Changing a minibinder against a Streptomyces PRC-barrel protein

The target was a PRC-barrel domain containing protein from an unclassified Streptomyces.

Target sequence, possibly a single domain: MTRDVWTYAETATHATQVDVTGFKVECSDGGIGKVDRHSAEVGSSHLVVDTGPWIIGRQVVIPGGVVTAVDLATETVYLSCTKEQVKNAPEFVPDQNDEAGHKMKFVDYYLAFFR

Starting binder: NPPSEKERFIRRLIPARFELIGALYVTGERIKRNPKDAGKDRKKFRRLSRNLRLIIRALREELAQ

Co-folded model of the target and the binder:
Amino acid sequence: MTRDVWTYAETATHATQVDVTGFKVECSDGGIGKVDRHSAEVGSSHLVVDTGPWIIGRQVVIPGGVVTAVDLATETVYLSCTKEQVKNAPEFVPDQNDEAGHKMKFVDYYLAFFR
Amino acid sequence: NPPSEKERFIRRLIPARFELIGALYVTGERIKRNPKDAGKDRKKFRRLSRNLRLIIRALREELAQ
């Protein structure tokens, strides 16, 4: 069975049923910003995070598979990866033509974290 | 038998419902304590309420098949 980075972890599957826009996003070693938008579409579950001052003028894509918990009371999303791992991820823009294979590079990068 | 994907999903939604009810209670009490400065808490209350409605709808849909 092929691993799929686009599926929320078992501990966070309720994220598919709620509006997490504006939730804080916490890596294992600190916060990186707030959720700007999100999708629960099968095979494409992800967050787009507004990093604010952390990476000025940049949004980052977080695949659902690294989301380990969503705390609805404190409005916080928890990731299994570190801030540096998010910062170093290959560039990827969802829902655009992918002639250069950016999606596969992005997927391969994050798959290393599921082992 | 291990639980099906549907059963695991429902088991995740039920605690989420309780969490939201508790958060609504706490946020409501904060608004009552300081109503003049409760703008942020009122916005949070509205977000929590929306998410509670979404969870309840999801549970109803899963239980109805």

All structures and binding effects described here were computed, and none was measured.

1. For the R12S and A23Y design, predicted affinity fell sharply relative to the starting binder, which remained the incumbent. In the binder's first helix, R12 had hydrogen-bonded to the backbone of target E10 and rested against target T11 and H14, while A23 had met target A73. The new design could not be placed reliably on the target. Serine may have been too short, or tyrosine too bulky.

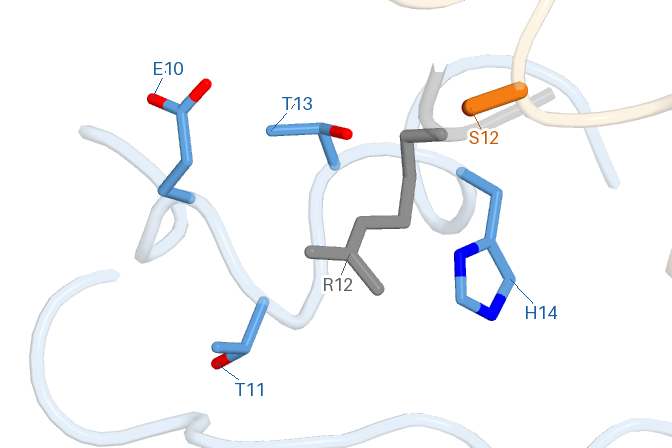
R12S near target E10, T11 and H14, with the old side chain in gray, the new one in orange and target residues in blue. These views use one predicted model apiece and draw its polar contacts as dashes; only those that persist from model to model count as bonds in the text.

2. F9L and L48T probably left binding about as tight as before, according to the prediction, and were not kept. Binder L9 preserved the phenylalanine's contacts with target T13 and Q17 and added H14, suggesting that another hydrophobic side chain could serve there. Position 48, in the second helix, only grazed the target with either residue. Elsewhere, binder E19 lost its hold on target L72 and A73.

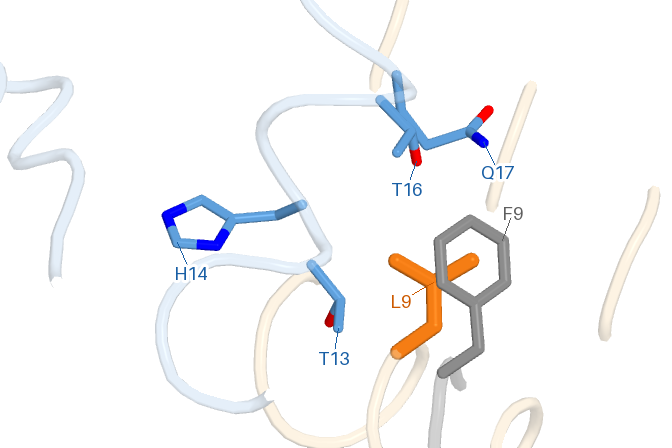
F9L beside target T13, H14 and Q17.

3. E19I and L20T were modeled next, and they appeared to impair binding severely. Binder E19 had lain against target L72 and A73 and hydrogen-bonded to the L72 backbone, and its first-helix neighbor L20 had also touched L72. No dependable complex emerged. Losing the hydrogen bond or shrinking the hydrophobic leucine could each have loosened the grip on this target loop.

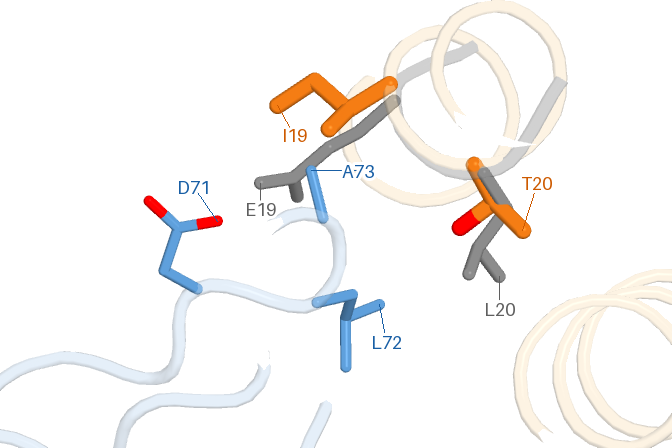
E19I and L20T, overlaid on the earlier design's pose, near target D71, L72 and A73.

4. L20W and L54T may have made the binder far less potent than the incumbent, the prediction indicated. Binder L20 had covered target L72, and L54, in the second helix, had covered target V18. The new binding arrangement was uncertain. Leucine is a natural partner for such aliphatic residues, whereas tryptophan needs much more room and threonine offers less nonpolar surface.

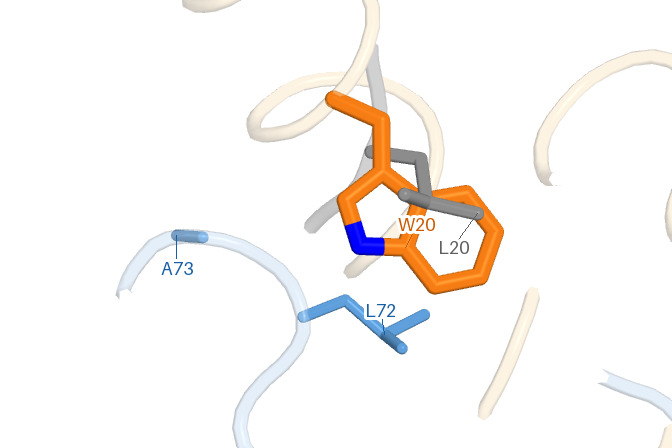
L20W beside target L72 and A73.

5. With A16F and L54P, computed affinity dropped steeply. The small binder A16 had sat against target H14, and binder L54 against target V18. There was no trustworthy structure to inspect, but phenylalanine might have crowded the histidine, and proline, which lacks a backbone amide hydrogen, might have disrupted the second helix.

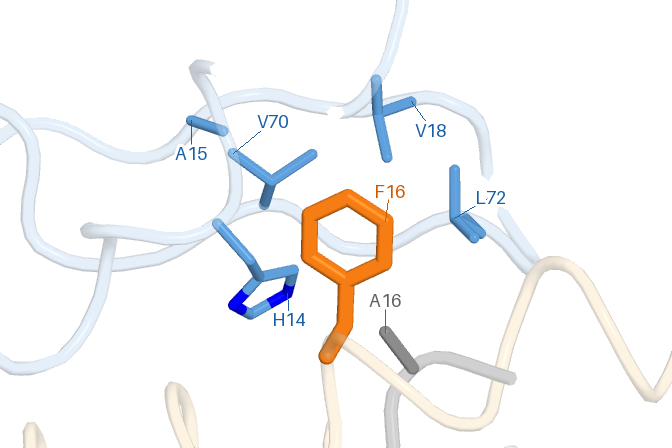
A16F among target H14, V18 and L72.

6. R11A and K43A probably tightened binding, as modeled, and this design became the incumbent. Neither binder position, one in each helix, touched the target consistently before or after, so the contacts did not explain the gain. Alanine favors helices and both changes removed positive charge, which left an indirect effect possible.

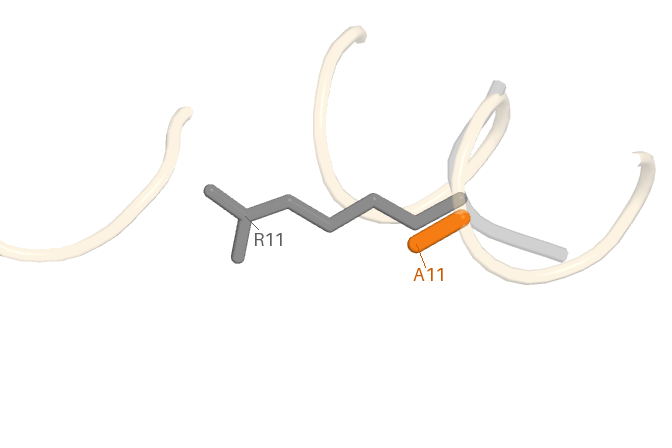
R11A, with no target residue near enough to be drawn.

7. When R47K and I55M were modeled, they appeared to weaken binding greatly. In the binder's second helix, R47 had formed a salt bridge with target E75, and I55 had leaned on target V18. Although both changes were conservative, the design found no convincing position on the target. Lysine keeps the charge but lacks arginine's broad hydrogen-bonding group, and methionine is more flexible than isoleucine. Either difference could have mattered.

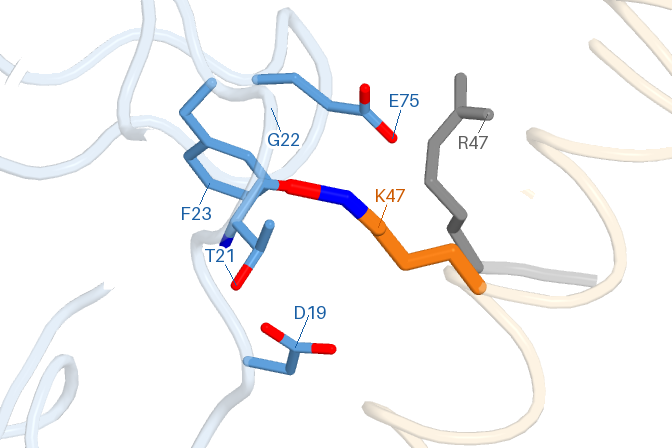
R47K near target D19, F23 and E75.

8. R12I and F18E may have rendered the binder more potent, by the prediction, and both were carried forward. Binder I12 stayed against target H14 but gave up the arginine's contact with target T11 and its hydrogen bond to the E10 backbone, so those interactions seemed dispensable. Binder position 18, also in the first helix, made no lasting target contact with either residue. The gain could not be assigned to one change.

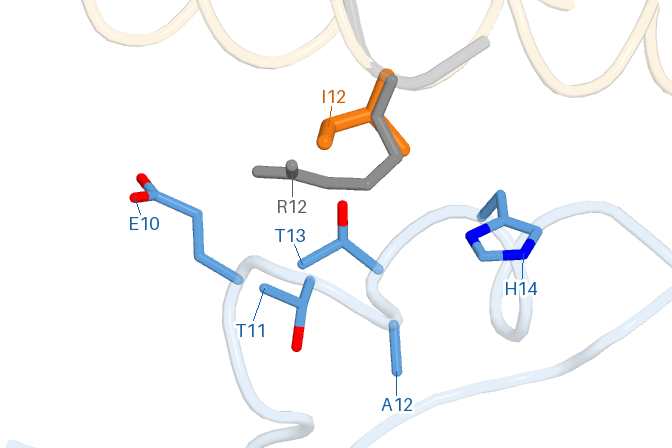
R12I beside target E10, T11 and H14.

9. For I12L and R47Y, expected affinity fell far below the incumbent's. Binder I12 had touched target H14, and binder R47 had paired with target E75. The new complex was too uncertain to read. Tyrosine cannot form that salt bridge, making it the more obvious suspect, although leucine's different shape could have contributed.

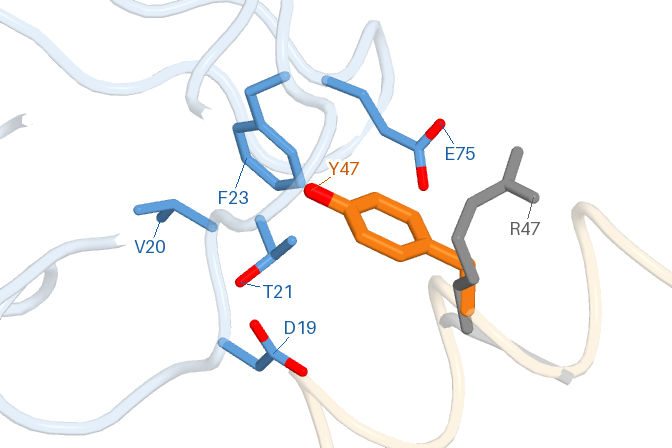
R47Y, overlaid on the earlier design's pose, near target D19, F23 and E75.

10. P3E and K36G probably left predicted binding about where it was, and the incumbent stayed. Both positions lay in binder loops and had no stable contact with the target in either design, consistent with their tolerating quite different side chains.

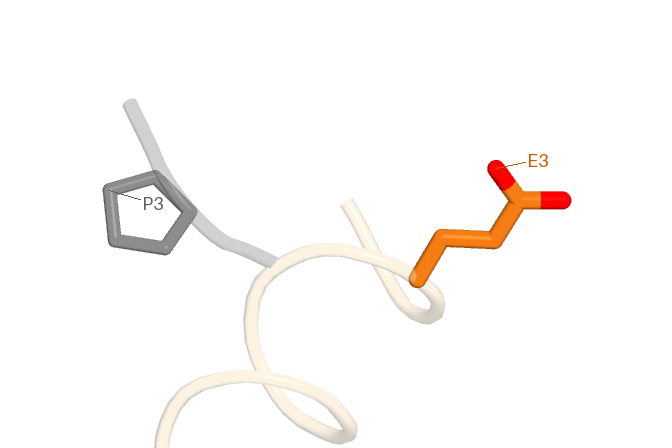
P3E, with the old binder overlaid on the new pose and no target residue near enough to be drawn.

11. The modeled changes here were L13N and E19I, and they appeared to damage binding badly. In the first helix, binder L13 had pressed against target H14, but asparagine only brushed H14 and Q17. Binder E19 had hydrogen-bonded to the backbone of target L72 and A73, residues that isoleucine scarcely reached. Binder F9 also lost target T13, while R50 gained packing against target D19. The first helix seemed to have loosened along its length.

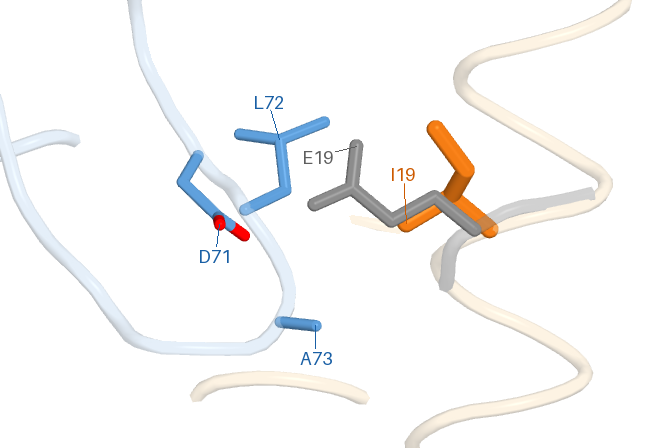
E19I beside target D71, L72 and A73.

12. E19L and A23L may have cost the binder much of its predicted potency. Both leucines touched target A73, but the glutamate's backbone hydrogen bonds and its contact with target L72 were gone. Among other shifts, binder L13 moved from target H14 to Q17, and binder R8 lost its salt bridge to target E10. Extra bulk against the target loop might have displaced the first helix.

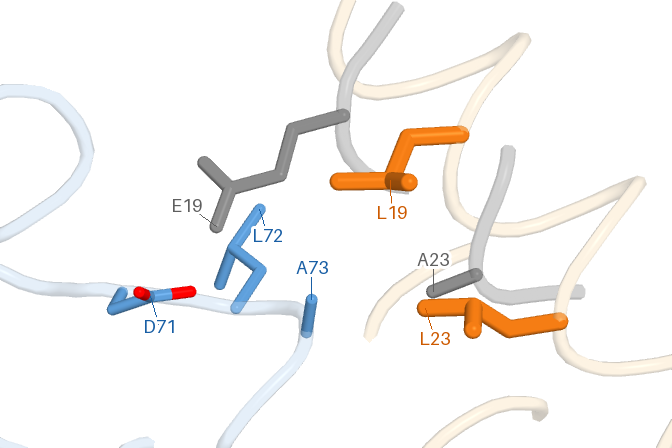
E19L and A23L near target D71, L72 and A73.

13. With L13E and E19F, computed affinity declined sharply. Binder E13 hydrogen-bonded to target H14 in place of the leucine's packing, and F19 lay against target L72 and A73 without the former hydrogen bonds. Binder I12 slid from target H14 to T13, and the bridge from binder R8 to target E10 broke. The new polar bond and added packing around target D19 apparently could not offset these losses.

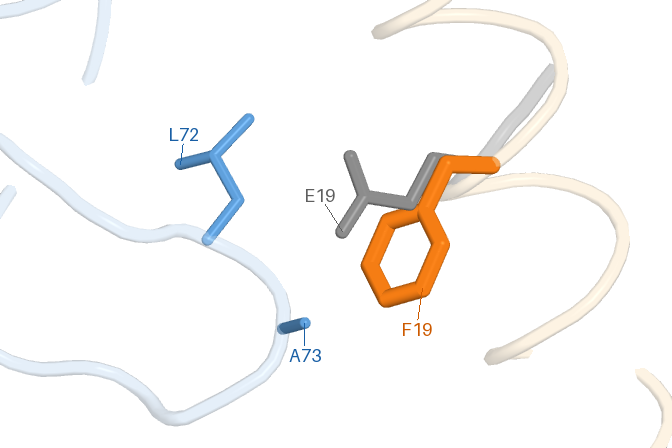
E19F near target L72 and A73, with the old binder overlaid on the new pose.

14. E19F and N51K probably left the binder holding on much less tightly, the prediction suggested. In the second helix, binder N51 had nestled against target V18 and D19 and hydrogen-bonded to the D19 backbone. No reliable bound structure was found. Both changes replaced side chains that had bonded to target backbone, and lysine's possible attraction to the aspartate was seemingly not enough to compensate.

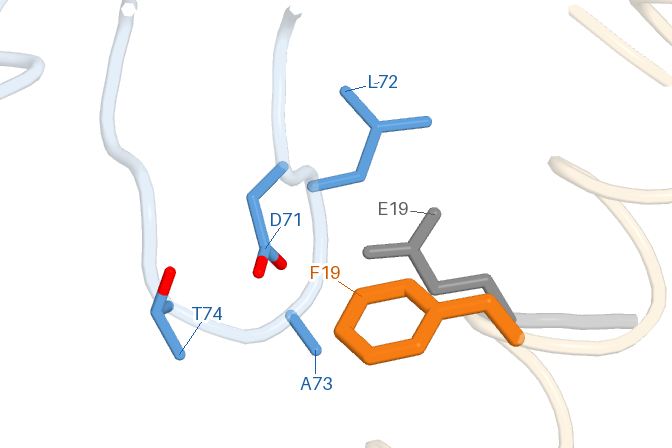
E19F, overlaid on the earlier design's pose, near target D71, L72 and A73.

15. Modeled together, I12R and R33A appeared to leave binding essentially unaffected, and neither was kept. The restored binder R12 again reached target T11 and the E10 backbone while touching H14. Position 33, in the binder's first helix, had no persistent target contact either way. Arginine and isoleucine thus looked comparable at position 12, hinting that F18E had helped in design 8, though no design isolated it.

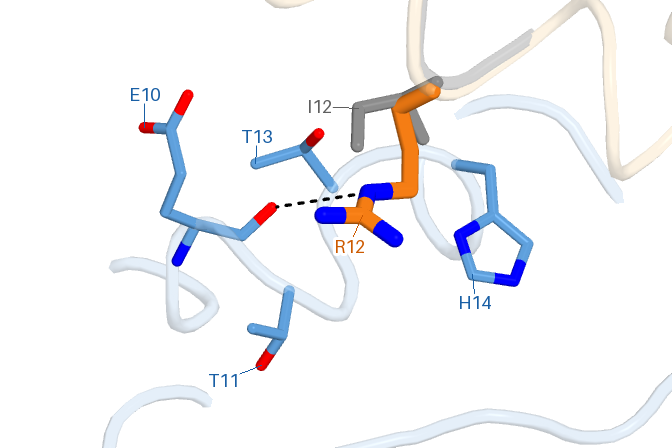
I12R beside target E10, T11 and H14.

16. E19T and E61I may have made the binder more potent, as computed, and this design became the incumbent. Binder T19 touched target A73 but gave up the backbone hydrogen bonds and the contact with target L72. The change also removed a negative charge close to target D71, so a small, neutral, polar residue may have relieved repulsion. Binder position 61, in the second helix, made no sustained target contact before or after, but an indirect contribution remained possible.

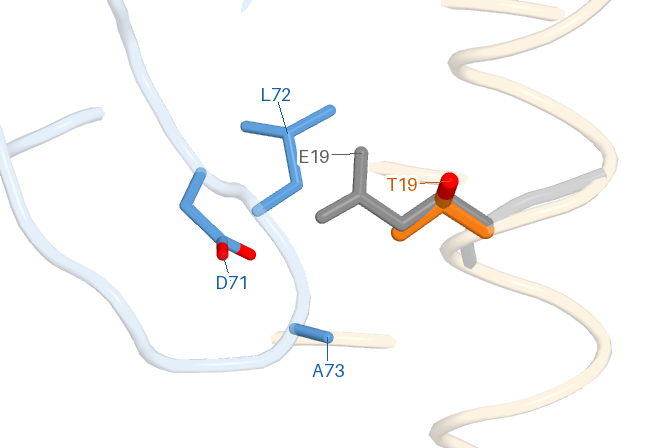
E19T beside target D71, L72 and A73.

Design 16 was the best overall. It carried R11A, R12I, F18E, E19T, K43A and E61I, had a confidently modeled interface, and was predicted to bind far better than the starting binder.

Final binder: NPPSEKERFIAILIPARETLIGALYVTGERIKRNPKDAGKDRAKFRRLSRNLRLIIRALRIELAQ

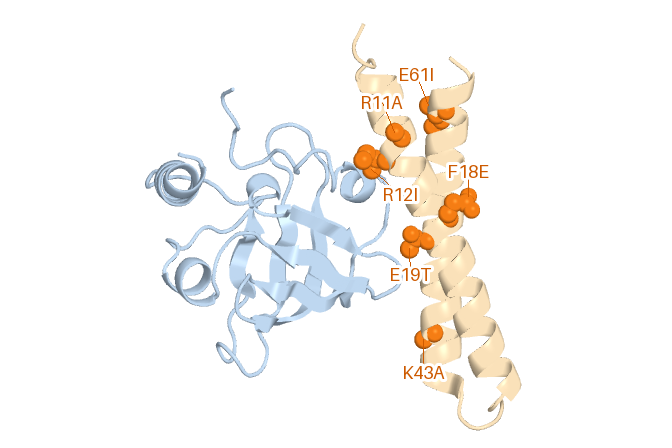
The final complex, with the target in pale blue, the binder in pale orange and side chains that differ from the start as orange spheres.

The predictions favored a binder that engaged this target with both helices. On the first, R8 supplied a positive charge for target E10, and hydrophobic F9 covered target T13 and Q17. Binder I12, L13 and a small A16 surrounded target H14, with arginine also tolerated at position 12. Binder T19, L20 and a small A23 met target L72 and A73. On the second helix, K44 bonded to the backbone of target A73, R47 and R50 paired with target E75 and D19, and the amide of N51 bonded to the D19 backbone. Aliphatic binder L54 and I55 covered target V18, and A58 met target Q17.

The predictions disfavored designs with added bulk at binder positions 16, 20 or 23, polar residues at 13, 20 or 54, large hydrophobic residues at 19, proline in the second helix, or replacements for R47, N51 or I55. Each warning is tentative, because every large loss involved changing two interface residues at once. The favored designs preserved the salt bridges and most of the hydrophobic packing, and changed mainly positions outside the interface.